The starting design is a 121-residue nanobody modelled against a bacterial DUF493 domain-containing protein.

Target sequence: MDFTKLQNLLDEQVNWPEHYQFKFVVKSEKKMQVLELLDEHHVSEKLSRNGKYTSITSKKLLHSSDEVIQVYEKMSKIEGVISL

Starting nanobody: QVQLVESGGGSVQAGGSLRLSCAASGYTYSINAIAWFRQAPGKGDERVAVIGLLTGITNYADSVKGRFTISQDNAKNTVYLQMNSLKPEDTALYYCASISLDSSDDVTINWGQGTQVTVSS

Numbering runs sequentially along each chain and follows no antibody scheme. All structures here are computed, and each verdict reflects a prediction about the interface, not a measured affinity.

The binder's CDR3 lies against the target's strands. Its Ile99, Leu101, Val107 and Ile109 pack there, while Asp105 and Asp106 form salt bridges with target Lys23 and Lys46. The target's C-terminal loop, Gly80 to Leu84, meets binder residues from the framework and all three CDRs. In CDR2, Ile57 and Asn59 reach the target's helices. Each design below is made from, and compared with, the best one so far, which I call the baseline.

## Design 1: Asp105→Pro

Binder Asp105, in CDR3, forms a salt bridge with target Lys23 and hydrogen bonds to target Thr57 and, through the backbone, Ser55. Putting proline here is predicted to be severely damaging, and no reliable pose emerges. Proline has neither a carboxylate nor a backbone NH, and it restricts the loop's shape, so it probably cannot sustain this polar network.

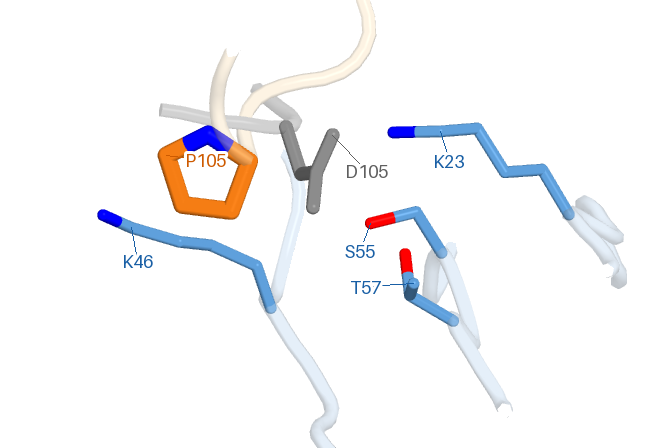
Asp105→Pro, with the old side chain in gray, the new one in orange, and target Lys23, Lys46, Ser55 and Thr57 in blue. In every panel, a dashed line is a polar contact in that particular model; a bond that most other predictions lack is treated as absent in the text.

## Design 2: Ala33→Ile and Thr58→Ala

In the binder's CDR1, Ala33 grazes target Ile82 and Leu84, while Thr58 in CDR2 just reaches target Met1. The pair of edits ranks far lower, with no convincing placement of the nanobody. Isoleucine may be too bulky beside the target's C-terminal loop, but the two effects cannot be separated.

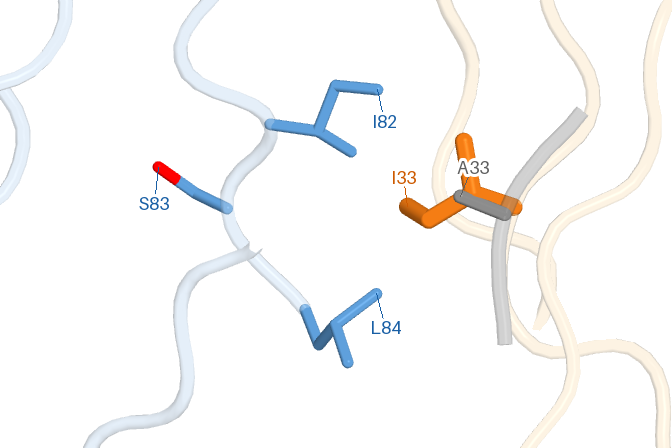
Ala33→Ile beside target Ile82, Ser83 and Leu84.

## Design 3: Ile57→Phe and Ser104→Pro

Binder Ile57 nestles among target Phe3, Leu6, Tyr72 and Ser83, whereas Ser104 only brushes target Lys46. The modelled interface deteriorates sharply, leaving no trustworthy pose. A rigid ring might fit poorly where isoleucine sat, or proline might distort CDR3 right beside Asp105.

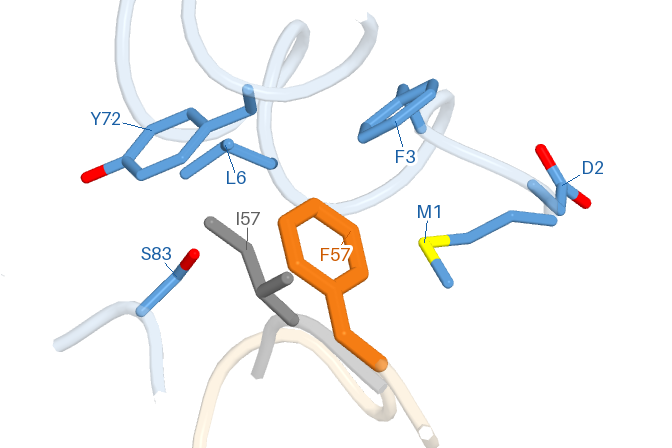
Ile57→Phe with target Met1, Asp2, Phe3, Leu6, Tyr72 and Ser83.

## Design 4: Asn32→Phe and Asn59→Ala

Binder Asn32 rests on target Leu84, and Asn59 hydrogen bonds to the backbone of target Ser76. Predicted affinity is lower with these edits. Phe32 still packs on Leu84, but Ala59 makes no lasting contact, and binder Leu101 leaves target Ser55. Losing the amide at 59 is a plausible cause, although the phenylalanine could also contribute.

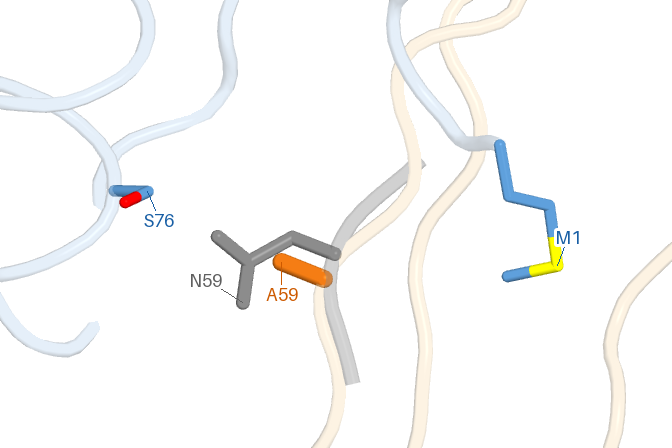
Asn59→Ala near target Met1 and Ser76.

## Design 5: Asp105→Ile

This edit puts a branched hydrocarbon in place of the binder aspartate that engages target Lys23, Ser55 and Thr57. The design ranks far below the baseline and has no dependable pose. Isoleucine keeps the backbone NH that proline lacks, so the likely common problem is the missing carboxylate, which pairs with the lysine and can accept a hydrogen bond from the threonine.

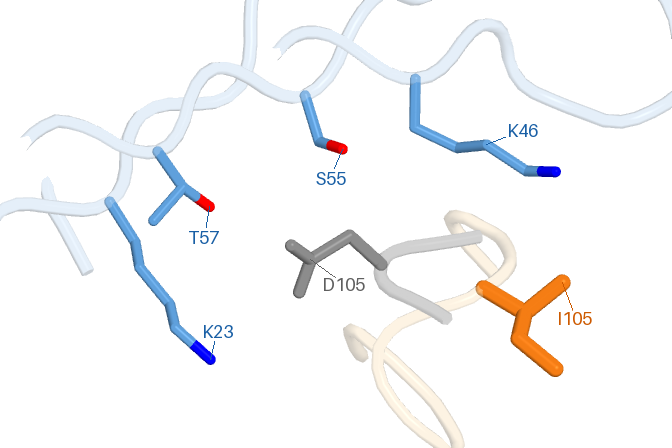
Asp105→Ile with target Lys23, Lys46, Ser55 and Thr57.

## Design 6: Ala33→Val and Ile109→Trp

Binder Ala33 lightly touches target Ile82 and Leu84, and Ile109 in CDR3 packs on target Tyr53. Enlarging both is predicted to be damaging. Val33 now packs on Ile82 and Leu84, and Trp109 reaches Ile82 as well as Tyr53. However, binder Val50, Ile57 and Leu101 lose target Ile82, Ser83 and Ser55, respectively. The added bulk seems to gain local contact at the expense of the wider fit.

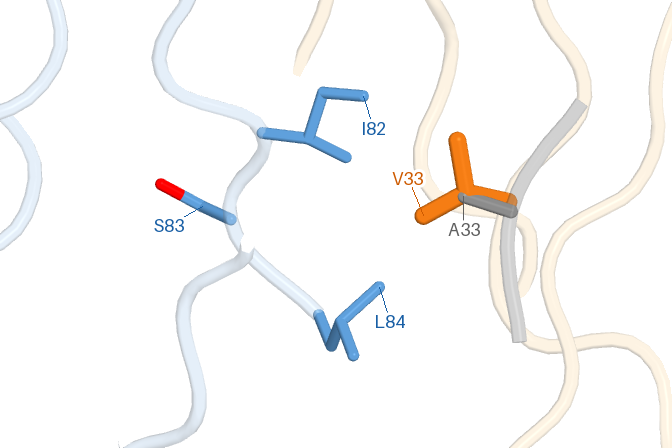
Ala33→Val next to target Ile82, Ser83 and Leu84.

## Design 7: Leu54→Asn

Leu54 sits in the binder's CDR2 without any consistent target contact. Asparagine is predicted to be tolerated, ranking about level with the baseline. It makes no steady contact either, which probably explains why the change in polarity matters so little. The baseline keeps leucine.

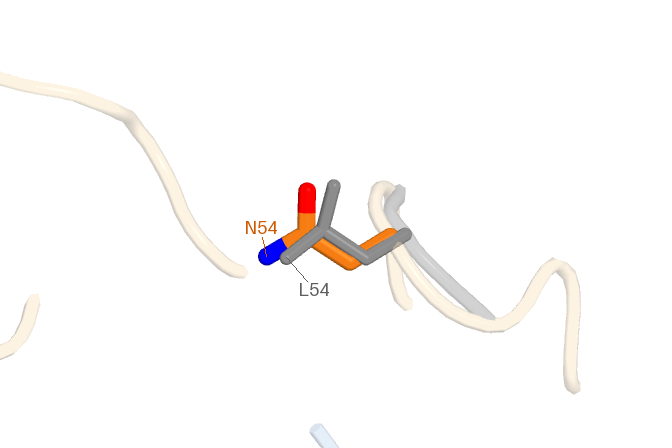
Leu54→Asn, with no target residue close enough to be drawn.

## Design 8: Leu101→Gly

Binder Leu101 extends from CDR3 onto target Lys23, Ser55 and Leu84. With its side chain removed, the modelled interface deteriorates. Gly101 has no stable contact, and binder Ile57 loses target Ser83. Binder Ile99 picks up Leu84 and binder Asp45 gains a backbone hydrogen bond to target Lys27, but binder Glu46 approaches the like-charged target Glu79. Leucine probably fills a space between the strands and the C-terminus that these shifts cannot make up for.

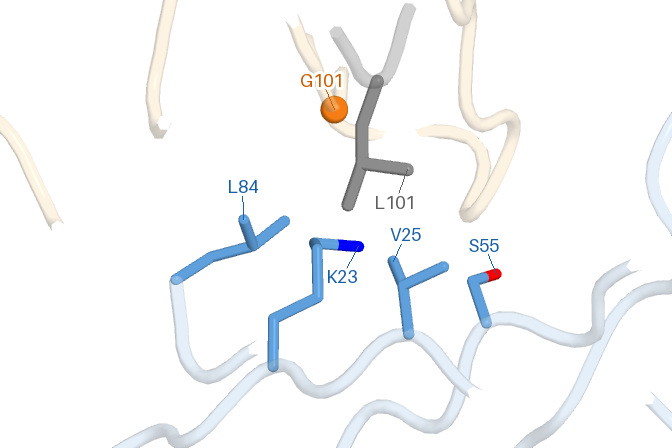
Leu101→Gly with target Lys23, Val25, Ser55 and Leu84.

## Design 9: Thr55→Ser and Ile57→Phe

Binder Thr55 skims target Leu6, Tyr72, Ser83 and Leu84, next to where binder Ile57 packs on Phe3, Leu6, Tyr72 and Ser83. Predicted affinity is much lower, and the complex cannot be placed with confidence. Phe57 is shared with design 3, making it the natural suspect, although it has a companion edit both times.

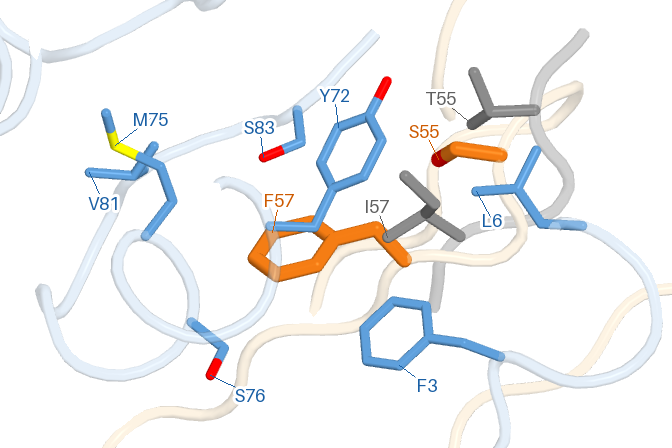
Thr55→Ser and Ile57→Phe among target Phe3, Leu6, Tyr72, Met75, Ser76, Val81 and Ser83.

## Design 10: Ser104→Asp

Binder Ser104 makes only glancing contact with target Lys46. With aspartate here, the ranking is essentially unchanged, and the edit is not kept. Asp104 has a backbone hydrogen bond to Lys46 but no salt bridge. Binder Asp106 already pairs with that lysine, so another acid may have little to add.

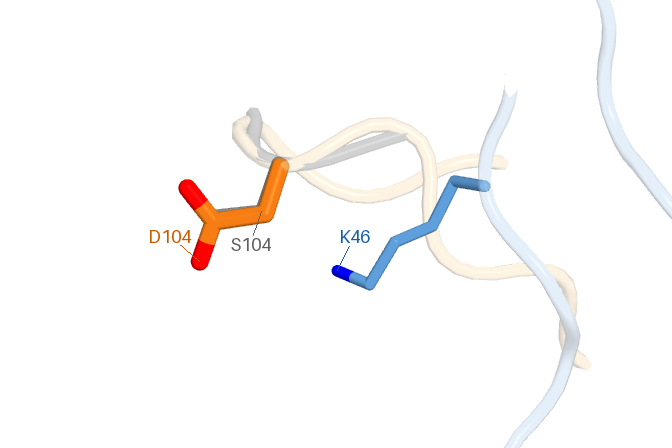
Ser104→Asp beside target Lys46.

## Design 11: Thr58→Val

Binder Thr58, which just reaches target Met1, exchanges its hydroxyl for a methyl group. The edit is predicted to be tolerated, with no gain to carry forward. Valine touches Met1 just as faintly, suggesting that the hydroxyl does little for this interface.

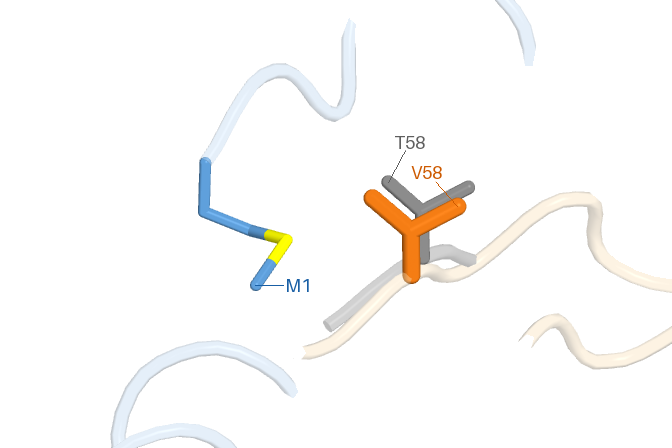
Thr58→Val near target Met1.

## Design 12: Ser104→Arg

Here a long, positive side chain replaces the binder serine at the edge of target Lys46. The design ranks about the same, and the baseline stays. Arg104 does bring like charges close together, but flexible side chains may be able to ease that repulsion. Since aspartate is also neutral in effect, charge at 104 appears unimportant.

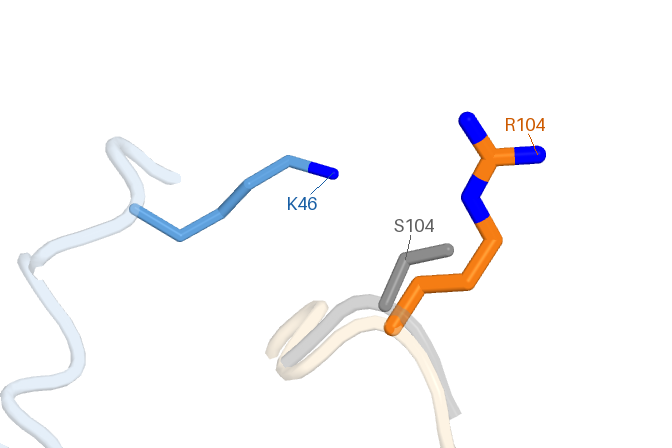
Ser104→Arg beside target Lys46.

## Design 13: Ile57→Tyr

The binder isoleucine that packs on target Phe3, Leu6, Tyr72 and Ser83 becomes tyrosine, with no other edit. This ranks lower. Tyr57 gains Met1 but loses Leu6, which binder Thr55 takes up. Binder Leu101 also loses target Ser55, and binder Glu46 comes near the like-charged target Glu79. Together with the phenylalanine designs, this suggests that an aromatic ring fits the site poorly and shifts the binder.

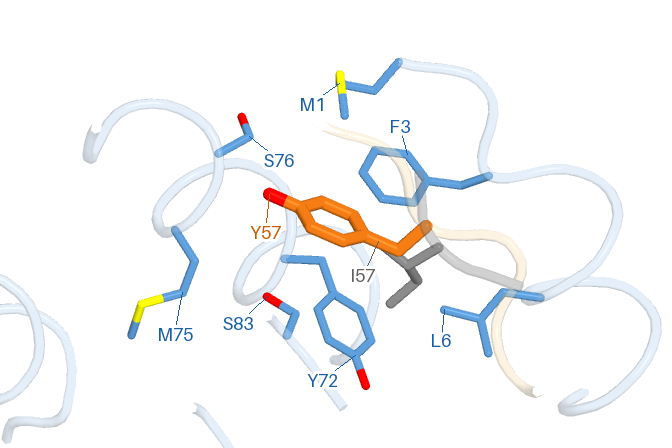
Ile57→Tyr with target Met1, Phe3, Leu6, Tyr72, Met75, Ser76 and Ser83.

## Design 14: Ile99→Trp and Val107→Trp

Both binder residues pack on target Val25, with Ile99 also touching target Ile82 and Val107 touching target Ser55. The double edit is predicted to be highly damaging, and no credible pose remains. Two indole rings probably overfill the space against the strands, though either one alone might be responsible.

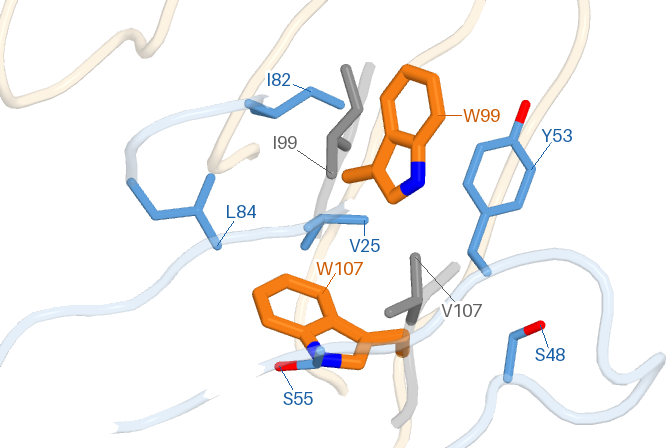
Ile99→Trp and Val107→Trp with target Val25, Ser48, Tyr53, Ser55, Ile82 and Leu84.

## Design 15: Asn32→Asp

Binder Asn32, lying against target Leu84, becomes an acid of nearly the same shape. The modelled interface improves, and this design becomes the baseline. Asp32 still packs on Leu84, so its own contact does not explain the gain.

The differences appear elsewhere. Binder Thr55 and Asn59 gain hydrogen bonds to the backbone of target Ser83 and Ile78, respectively, and binder Ile57 reaches target Met1, while binder Val107 loses target Ser55. A small reseating that favors CDR2 may be the reason.

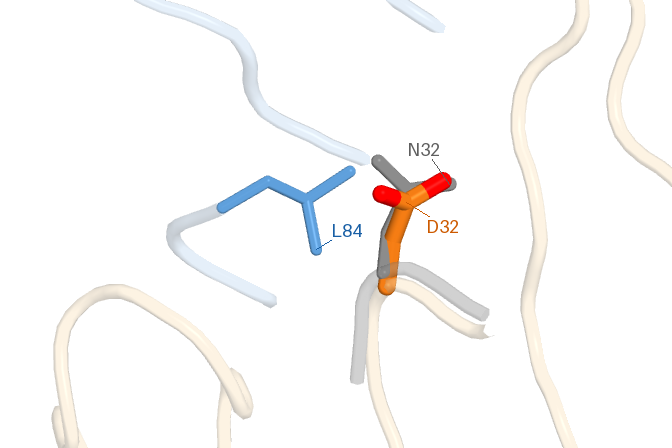
Asn32→Asp against target Leu84.

## Design 16: Ile57→Thr

In the new baseline, binder Ile57 contacts target Met1, Phe3, Leu6, Tyr72 and Ser83. Predicted affinity is lower with threonine. Thr57 keeps Tyr72 and Ser83 and adds a hydrogen bond to the Ser83 backbone, but gives up Met1, Phe3 and Leu6. That bond apparently cannot repay the lost hydrophobic packing. With the aromatics also faring worse, the site seems to prefer a medium-sized aliphatic side chain.

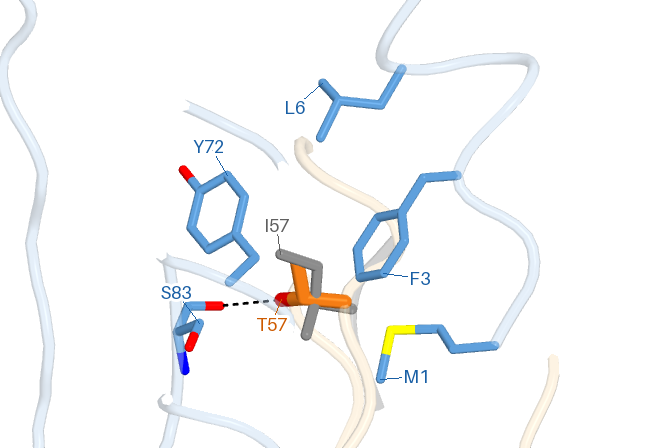
Ile57→Thr with target Met1, Phe3, Leu6, Tyr72 and Ser83.

## Design 17: Leu54→Arg and Val107→Ile

Binder Leu54 has no persistent contact, and Val107 now packs only on target Val25. Together the edits are predicted to be advantageous, and both join Asp32 in the baseline.

Arg54 hydrogen bonds to target Tyr72 and the backbone of Leu84, plausibly because it has the reach that asparagine lacks. Ile107 trades Val25 for target Ser48, Tyr53, Thr54 and Ser55, so one extra carbon seems to suit this strand surface. Neither edit is tested alone, so the credit belongs to the pair.

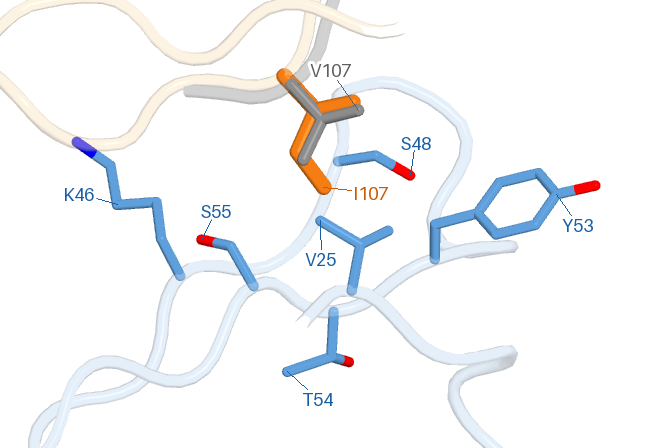
Val107→Ile with target Val25, Lys46, Ser48, Tyr53, Thr54 and Ser55.

## Design 18: Gly52→Met

Gly52, in the binder's CDR2, makes only slight contact with target Ser83. Methionine ranks far lower. It packs on target Ile82 and Ser83, but binder Val50 loses Ile82. Binder Thr55 shifts onto target Leu6, giving up both its hydrogen bond to Ser83 and its packing on Leu84. Glycine probably leaves the room that lets CDR2 sit close to the target's C-terminal loop.

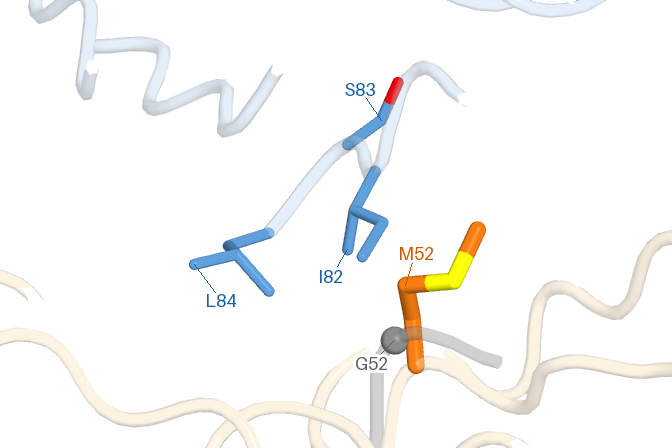
Gly52→Met against target Ile82, Ser83 and Leu84.

## Design 19: Leu101→Ile

Binder Leu101, now packed on target Lys23, Val25, Ser55 and Leu84, is replaced by its isomer. The edit is predicted to be damaging. Ile101 loses Lys23, and binder Asn59 loses its backbone partners, target Ile78 and Gly80. New contacts from binder Arg54 to target Tyr20, and from binder Asp105 to target Ser44 and Lys46, do not compensate. Taken with the glycine result, this suggests that both leucine's bulk and its branching matter.

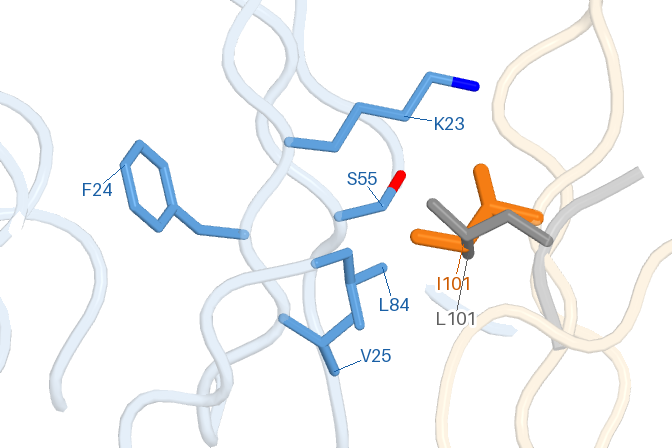
Leu101→Ile with target Lys23, Phe24, Val25, Ser55 and Leu84.

## The final design and what the predictions favor

The best overall is design 17, carrying Asn32→Asp, Leu54→Arg and Val107→Ile. It ranks far above the starting nanobody and has a confidently predicted interface.

Final nanobody: QVQLVESGGGSVQAGGSLRLSCAASGYTYSIDAIAWFRQAPGKGDERVAVIGLRTGITNYADSVKGRFTISQDNAKNTVYLQMNSLKPEDTALYYCASISLDSSDDITINWGQGTQVTVSS

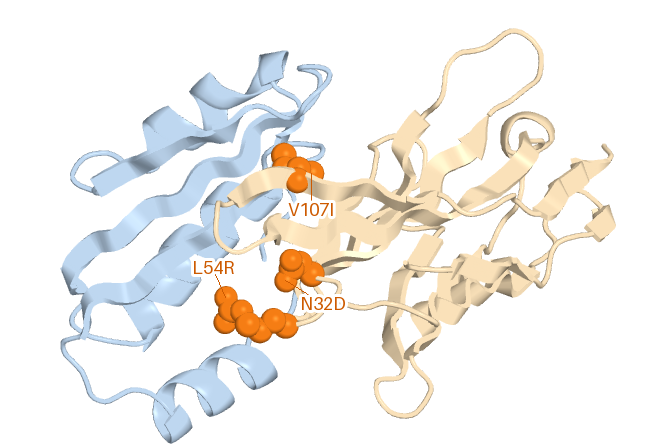
The whole final complex, with the target in pale blue, the binder in pale orange, and side chains that differ from the start as orange spheres.

Against the target's strands, the predictions favor an aspartate at binder position 105 for target Lys23 and Thr57, with Asp106 alongside pairing with target Lys46. The surrounding CDR3 packing is aliphatic: leucine specifically at 101, and isoleucine at 99, 107 and 109. At the target's Phe3, Leu6 and Tyr72 patch, binder Ile57 outranks both the aromatic and the smaller polar alternative tested alone.

Along the target's C-terminal loop, the models favor polar side chains that reach its backbone, as binder Arg47, Arg54, Thr55 and Asn59 do in the final design. They also favor aspartate over asparagine at binder position 32, glycine at 52 and, less certainly, alanine at 33. Binder positions 58 and 104 look more forgiving, accepting valine and either charge, respectively.

The predictions argue against removing the acid at 105, reshaping 57 or 101, and crowding the interface. Every design that introduces an aromatic ring ranks lower, though most carry a second edit, and extra contact at one position is a poor bargain when it displaces the neighbors.